# Nanobody design against a bacterial UPF0033 domain protein

The target is a bacterial UPF0033 domain-containing protein, and the sequence here may be just one domain of it.

Target sequence: MLLIYLYVKFYFDKVEFTIPSGLLALIRRVDKETGMADIKPDKVLDVRGLKCPMPLVKVRQSLRNMHSGEVLEIVADDITTKSTFAAYLKHSGDELLELDEAGEEIRYYIRKK

Starting nanobody (VHH): QVQLQESGGGLVQAGGSLRLSCAASGRRPTLLYMGWFRKAPGKEREFVAAIKIVFDEIYYADSVKGRFAFSRDNAKNTVYLQMNSLKPEDTAVYYCVAARRNLPYYDDEDEYQYWGQGTQVTVSS

Here is the predicted structure of the unmutated complex.
């Protein structure tokens, strides 16, 4: 009897009463910032220390050997890779999932088409 | 964390123009999308415009296409919305938005992690 009462009360308090809109917005914001899953790459390519055009050459070589849907993480330190990779991706159809700049490093996450 | 600061809102007569600005600040705001949503009284929040930053690809809601122009200043991490030929129906609070990952639905408000406080645009008859 008590366990059924507590279960029903707990259920009604959670299910039938709407969370205030301000609290719901706060929960969604926290979940987006803290619950965003890290991208797990299938391969990692380090092109730091390389200059144009070598970073792109290496990226193309790696993507050629990957299967559709696989993710390549690239670690670069040449700022020109932002423009050269963007130009390549517009034509290749491979998808830029994320770009992360931290210090002098630039990390790219590219999904093979 | 990224913080977004809107400016440029105000009161304007129908047919007039306004330019909204949004500056992104904070540690390491590597953003792939920035854009604008608006909320009019009695209406649901709606998409206005967005840019996919790395590719300089700009998207507009049909209701503003041809009248609004989106632009970006890379050096200042700032976006602009030039609003021309304004109508009373454009009256709303305009929110700057941003995302750090590629979005499947750039016109879905739930896809954006960062939101500004909003700026009021009022278009009088």
């Amino acid at each position: 009897m008590l366990l059924i009462y507590l279960y029903v009360k707990f259920y009604f308090d959670k299910v039938e009463f709407t969370i205030p809109s301000g609290l719901l917005a706060l929960i969604r914001r926290v979940d987006k910032e803290t619950g965003m899953a890290d991208i797990k790459p299938d391969k990692v390519l380090d092109v730091r220390g390389l200059k144009c055009p070598m970073p792109l050459v290496k990226v193309r070589q790696s993507l050629r050997n990957m299967h559709s849907g696989e993710v390549l993480e690239i670690v670069a330190d040449d700022i020109t890779t932002k423009s050269t990779f963007a130009a390549y991706l517009k034509h290749s159809g491979d998808e830029l999932l994320e770009l992360d700049e931290a210090g002098e490093e630039i990390r790219y996450y590219i999904r093979k088409k | 964390q990224v913080q977004l600061q809107e400016s440029g809102g105000g009161l304007v007569q129908a047919g007039g123009s306004l330019r909204l600005s949004c500056a992104a600040s904070g540690r390491r705001p590597t953003l792939l999308y920035m854009g604008w949503f608006r909320k009019a009284p009695g209406k649901e929040r709606e998409f206005v415009a967005a840019i996919k930053i790395v590719f300089d690809e700009i998207y507009y809601a049909d209701s503003v296409k041809g009248r609004f122009a989106f632009s970006r200043d890379n050096a200042k991490n700032t976006v602009y919305l030039q609003m021309n030929s304004l109508k009373p129906e454009d009256t709303a609070v305009y929110y700057c938005v941003a995302a750090r990952r590629n979005l499947p639905y750039y016109d879905d408000e739930d896809e954006y992690q960062y939101w500004g406080q909003g700026t009021q645009v009022t278009v009088s008859s």

The site spans a target strand from Glu95 to Glu101, helix residues Ala86, Leu89 and Lys90, and a loop stretch from Asp31 to Ile39. Numbering is sequential along each chain, rather than by an antibody scheme. Every structure and every statement about binding comes from computation, not measurement. Each step edits the nanobody and is compared with the best design so far.

## Step 1: Phe55→Leu

Phe55→Leu in CDR2 is predicted to be strongly deleterious. The phenylalanine rests against target Leu89, Lys90 and Leu96, while the leucine variant has no reliable pose. A smaller side chain may cover this greasy patch less well in the starting design.

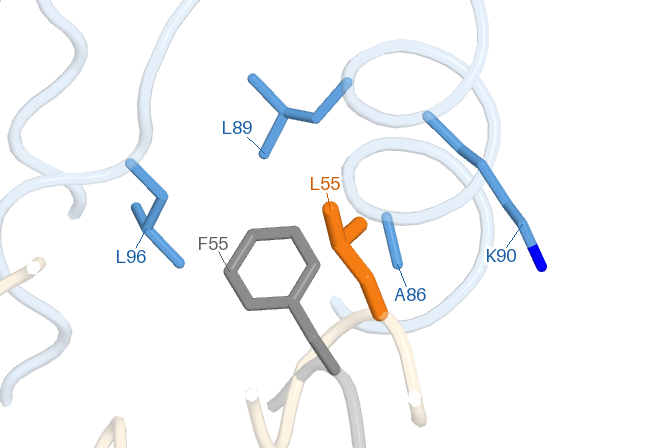
Phe55→Leu near target Ala86, Leu89, Lys90 and Leu96, with the old side chain gray, the new one orange and target residues blue. Only one of the repeated predictions is pictured each time, with dashes for its possible hydrogen bonds; some don't hold up in repeat predictions, and the text doesn't count them.

## Step 2: Thr30→Ser

Thr30→Ser in CDR1 comes out behind in the prediction. Threonine lies against target Leu99. Serine keeps the hydroxyl but lacks the methyl group, which may matter here, though the variant cannot be placed with confidence.

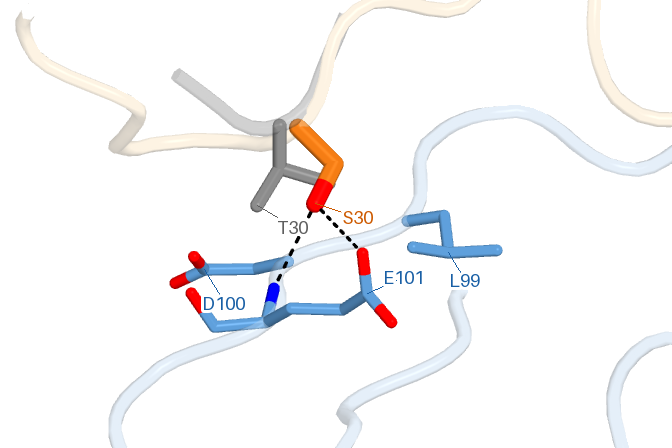
Thr30→Ser beside target Leu99, Asp100 and Glu101.

## Step 3: Thr30→Ser and Ile53→Leu

Pairing Thr30→Ser with Ile53→Leu in CDR2 is predicted to impair binding severely. Thr30 touches target Leu99, whereas Ile53 has no stable contact. The pose becomes uncertain, so contacts cannot explain why the pair fares worse than serine alone.

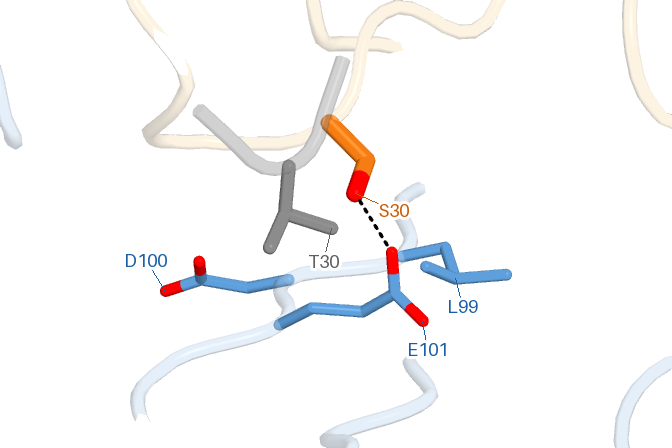
Thr30→Ser with target Leu99, Asp100 and Glu101.

## Step 4: Phe55→Tyr

Phe55→Tyr is predicted to be deleterious. The added hydroxyl may be awkward among target Leu89, Leu96 and the hydrocarbon part of Lys90, but there is no dependable pose to check this against. The starting design is still the best so far.

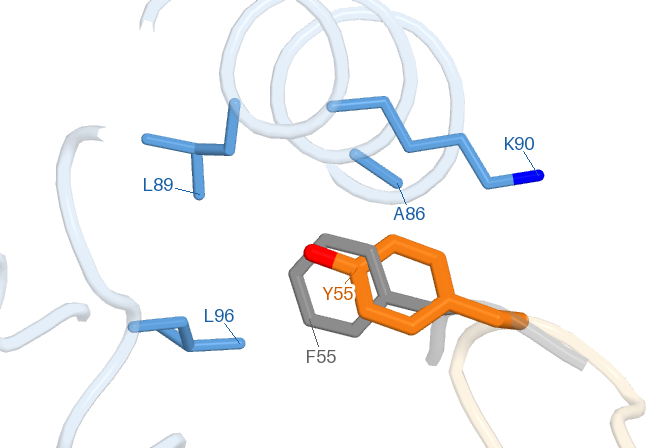
Phe55→Tyr near target Ala86, Leu89, Lys90 and Leu96.

## Step 5: Tyr33→Trp

Tyr33→Trp in CDR1 is predicted to be beneficial and is carried forward. Neither residue holds a steady contact with the target. The larger ring might support the binding loops from within the nanobody, but the contacts give no explanation.

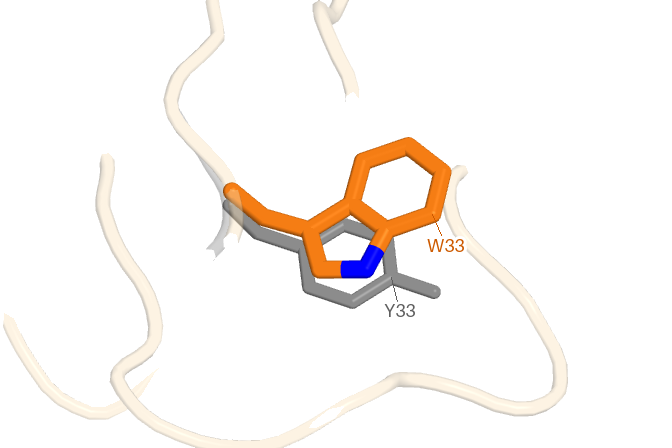
Tyr33→Trp, with no target residue close enough to draw.

## Step 6: Thr30→Ser and Asp110→Glu

Thr30→Ser with Asp110→Glu in CDR3 comes out behind in the prediction. In the best design so far, Thr30 touches target Leu99, pairs with its backbone and hydrogen bonds to Glu101. Serine keeps all but the backbone bond, and Glu110 loses the aspartate's faint contact with target Lys32.

The pose also shifts, and binder Arg101 lets go of target Met36, Ala37 and Ile39. That loss may explain the result, though it cannot be assigned to either edit.

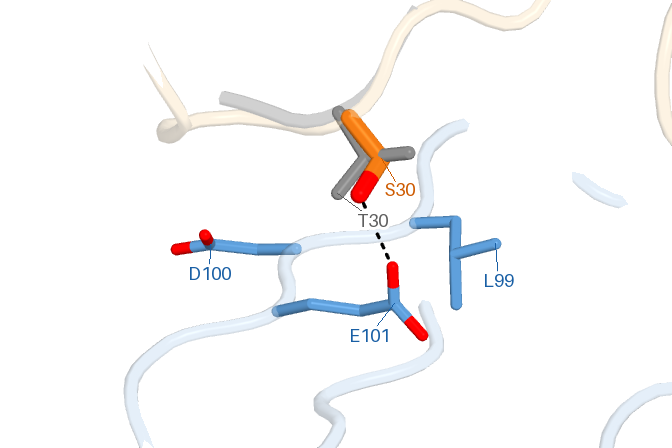
Thr30→Ser near target Leu99, Asp100 and Glu101, with the old binder laid onto the new pose.

## Step 7: Thr30→Ser and Lys52→His

Thr30→Ser with Lys52→His in CDR2 is predicted to improve binding, and both edits are kept. Ser30 still lies against target Leu99, without the backbone bond, and now hydrogen bonds to the backbone of Glu101. Position 52 has no stable contact before or after.

Elsewhere, binder Gln1, Val54 and Glu57 gain contacts with target Glu33, Ala86 and Lys90 respectively, while binder Leu32 leaves target Glu98 and Phe55 leaves Leu96. The benefit may lie in this resettling, but neither edit can be credited alone.

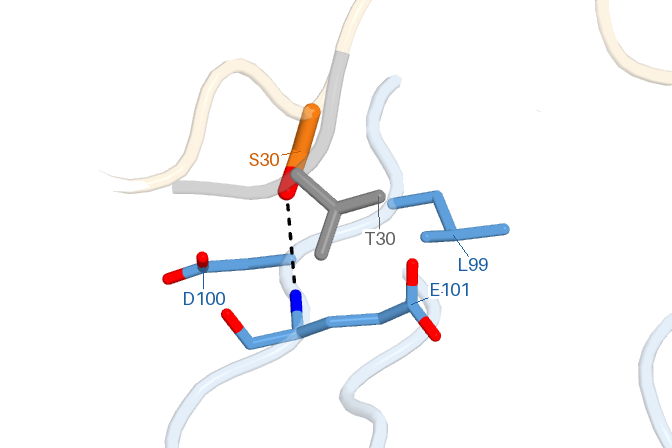
Thr30→Ser next to target Leu99, Asp100 and Glu101.

## Step 8: Leu32→Ile

Leu32→Ile in CDR1 is predicted to impair binding. Both side chains rest on target Leu96, but the hydrogen bond from the binder's Gln1 backbone to target Glu33 disappears. Isoleucine branches closer to the backbone, which may nudge the loop.

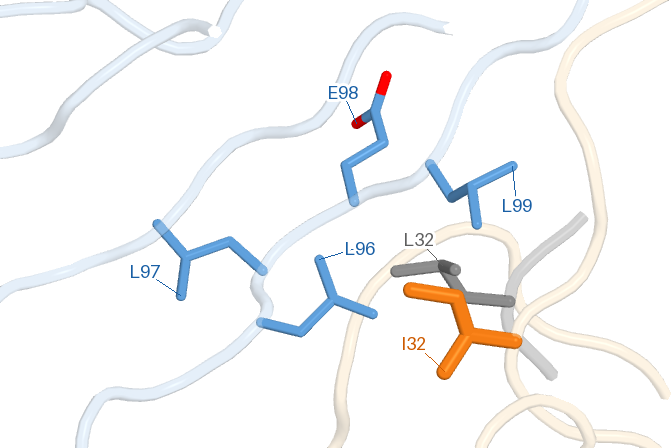
Leu32→Ile beside target Leu96, Leu97, Glu98 and Leu99.

## Step 9: Pro29→Arg, Phe55→Leu and Leu103→Pro

Together, Pro29→Arg in CDR1, Phe55→Leu and Leu103→Pro in CDR3 come out ahead in the prediction, and all are retained. Arg29 grazes target Glu101, where proline had no steady contact. Leu55 keeps the phenylalanine's contacts with target Ala86 and Lys90, gives up Leu89, and adds a backbone hydrogen bond to Lys90. Position 103 remains without a stable contact.

Binder Arg100 gains a salt bridge to target Asp31, and binder Leu32 and Asn102 settle against Glu98 and Leu97. Binder Glu57 leaves target Lys90, and Arg101 stops packing against Glu98 but keeps its salt bridge. No single edit is isolated, and step 1 suggests that Leu55 depends on its surroundings.

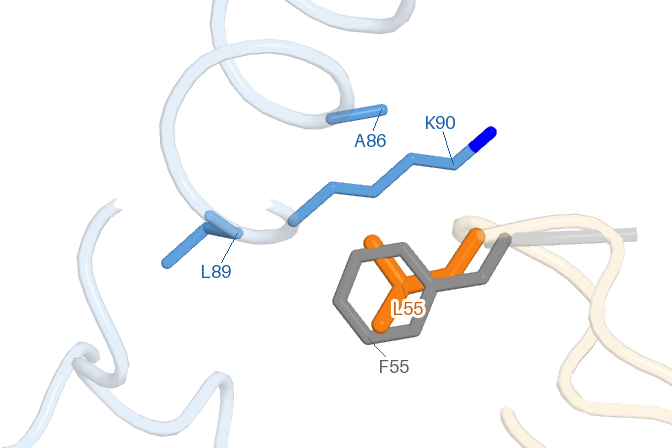
Phe55→Leu with target Ala86, Leu89 and Lys90.

## Step 10: Arg101→Phe

Arg101→Phe in CDR3 falls far behind in the prediction. The arginine lies against target Met36 and Ile39, hydrogen bonds to the Ala37 backbone and forms a salt bridge with Glu98, linking loop and strand. A phenyl ring offers neither charge nor hydrogen bond donors, and no trustworthy pose emerges.

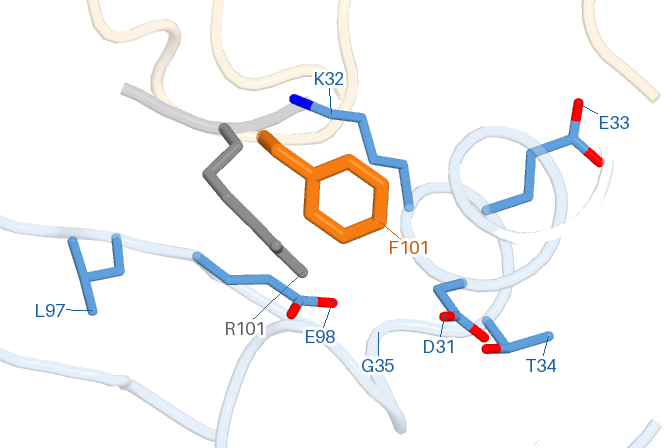
Arg101→Phe with target Asp31 through Gly35, Leu97 and Glu98.

## Step 11: Arg101→Leu

Arg101→Leu is predicted to be strongly deleterious. Leucine only rests against target Glu98, losing the salt bridge and the contacts with Met36, Ala37 and Ile39. Binder Gln113 also leaves target Thr34. With step 10, this suggests that hydrophobic bulk cannot replace arginine's reach and polar tip.

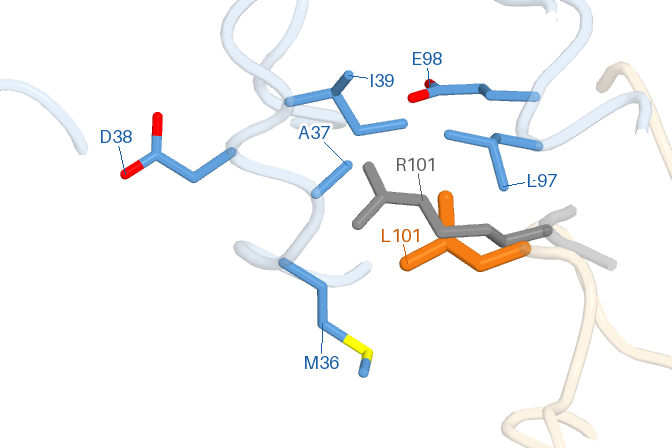
Arg101→Leu near target Met36 through Ile39, Leu97 and Glu98.

## Step 12: Glu109→Pro

Glu109→Pro in CDR3 is predicted to be neutral and is not kept. Neither residue makes a lasting target contact, and the loop appears to tolerate a stiffer backbone here.

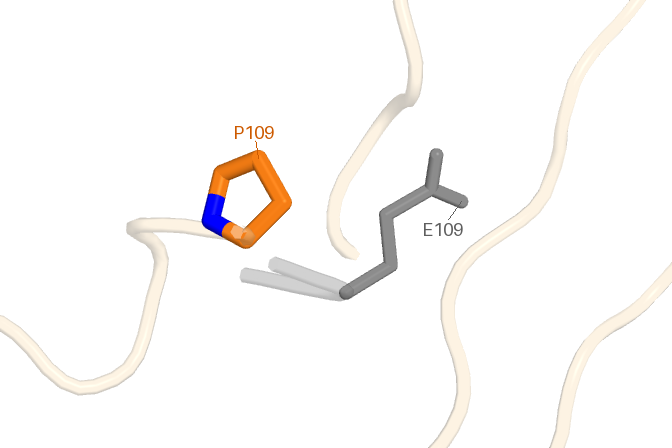
Glu109→Pro, with no target residue near enough to show.

## Step 13: Gln113→Phe and Tyr114→His

Gln113→Phe with Tyr114→His, both in CDR3, is predicted to impair binding greatly. Phe113 keeps the glutamine's contact with target Met36 but trades Thr34 for the target's Arg29. His114 preserves the hydrogen bond to target Glu33 without the tyrosine's packing.

The pose shifts, and binder Gln1 and Arg100 lose their contact with Glu33 and salt bridge to Asp31, respectively. New packing of binder Leu55 on target Leu89 and Arg101 on Glu98 apparently does not compensate. Either edit could be responsible.

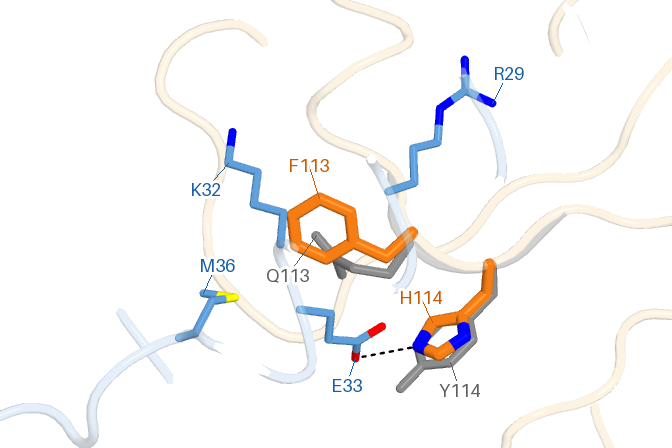
Gln113→Phe and Tyr114→His near target Arg29, Lys32, Glu33 and Met36, with the old binder laid onto the new pose.

## Step 14: Arg29→Lys, Arg101→Leu and Asn102→Lys

The combination of Arg29→Lys, Arg101→Leu and Asn102→Lys comes out far behind in the prediction. It replaces the arginine linking the target's loop and strand, the CDR3 asparagine bonded to target Glu95 and Leu97, and the arginine grazing Glu101. The pose is unreliable. Leu101 alone already carries a large penalty, so little can be said about the lysines.

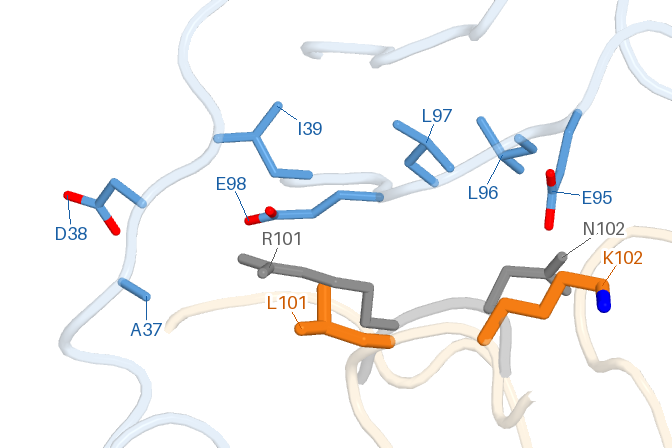
Arg101→Leu and Asn102→Lys with target Ala37 through Ile39 and Glu95 through Glu98.

## Step 15: Arg29→Tyr

Arg29→Tyr is predicted to be deleterious. Tyrosine brushes target Leu99 as well as Glu101, but neither contact is firm. Losing a positive charge beside this acidic strand is a plausible cause.

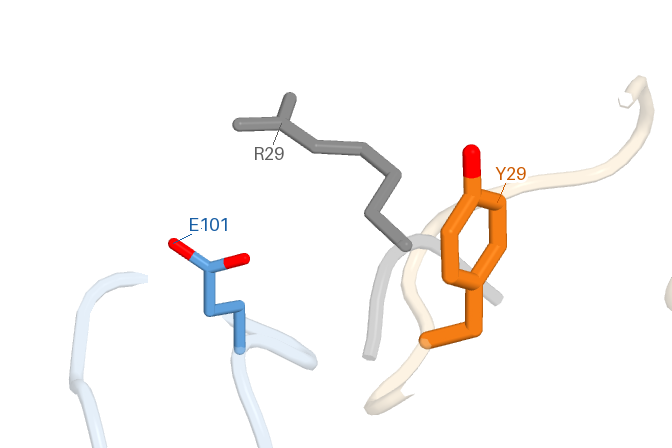
Arg29→Tyr beside target Glu101.

## Step 16: Ile53→Leu

Ile53→Leu is predicted to improve binding and joins the best design so far. Neither side chain steadily touches the target, but CDR1 gains contacts: binder Arg29 forms a salt bridge with target Glu98 and lies against Asp100, while binder Arg28 meets target Glu33. The effect seems indirect and dependent on context, since the same edit is part of the unfavorable pair in step 3.

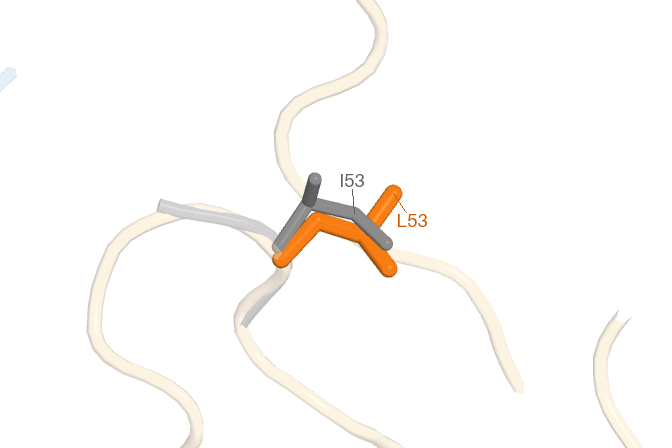
Ile53→Leu, with no target residue within drawing range.

## Step 17: Asn102→Leu

For Asn102→Leu, the prediction is strongly deleterious. Asparagine hydrogen bonds to target Glu95, lies against Leu97 and pairs with its backbone, whereas leucine keeps no stable contact. Binder Val2 and Arg28 also release target Glu33, and binder Arg29 loses its salt bridge to Glu98. The small polar side chain probably helps hold CDR3 along the strand.

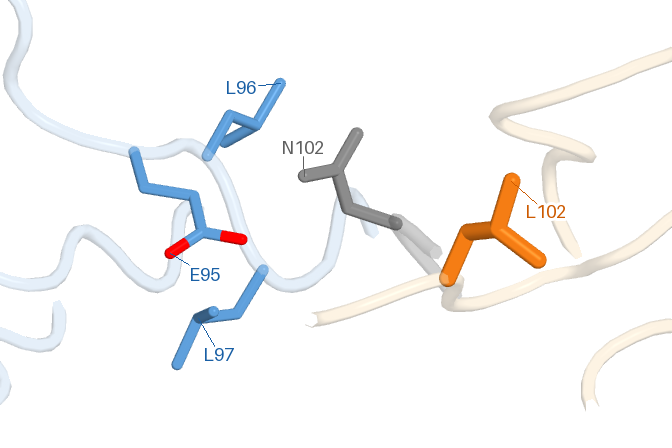
Asn102→Leu next to target Glu95, Leu96 and Leu97.

## The resulting design

The best design overall comes from step 16. It carries Pro29→Arg, Thr30→Ser, Tyr33→Trp, Lys52→His, Ile53→Leu, Phe55→Leu and Leu103→Pro. It comes out far ahead of the start in the prediction, with a confidently modelled interface.

Final sequence: QVQLQESGGGLVQAGGSLRLSCAASGRRRSLLWMGWFRKAPGKEREFVAAIHLVLDEIYYADSVKGRFAFSRDNAKNTVYLQMNSLKPEDTAVYYCVAARRNPPYYDDEDEYQYWGQGTQVTVSS

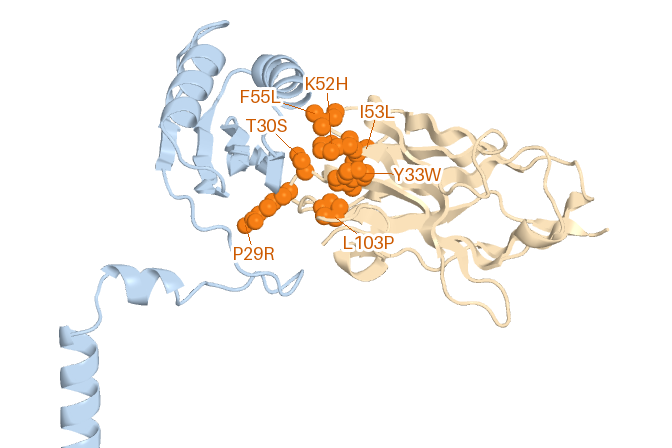
The final complex, with the target pale blue, the binder pale orange and side chains that differ from the start as orange spheres.

## What this target wants

The predictions favor positive charge facing the target's acidic residues. Binder Arg101 has the clearest support, pairing with Glu98 while reaching Met36, Ala37 and Ile39. Binder Arg29 meets Glu98 and Asp100, and Arg100 meets Asp31. Along the target strand, small polar side chains fit: binder Asn102 at Glu95 and Leu97, and Ser30 at Leu99 and Glu101, although serine comes out ahead only alongside Lys52→His.

Nonpolar binder residues cover the rest of the strand and the helix, with Leu32 and Val54 on target Leu96, and Leu55 on Ala86 and Lys90. Binder Gln113, Tyr114 and the N-terminus hold the target loop around Glu33, Thr34 and Met36.

The predictions argue against hydrophobic replacements at binder positions 101 and 102, tyrosine at 29 or 55, isoleucine at 32, and Phe113 with His114. They also favor some edits without direct contacts, such as Trp33 and Leu53, and suggest retesting a rejected edit once the surrounding loops have changed.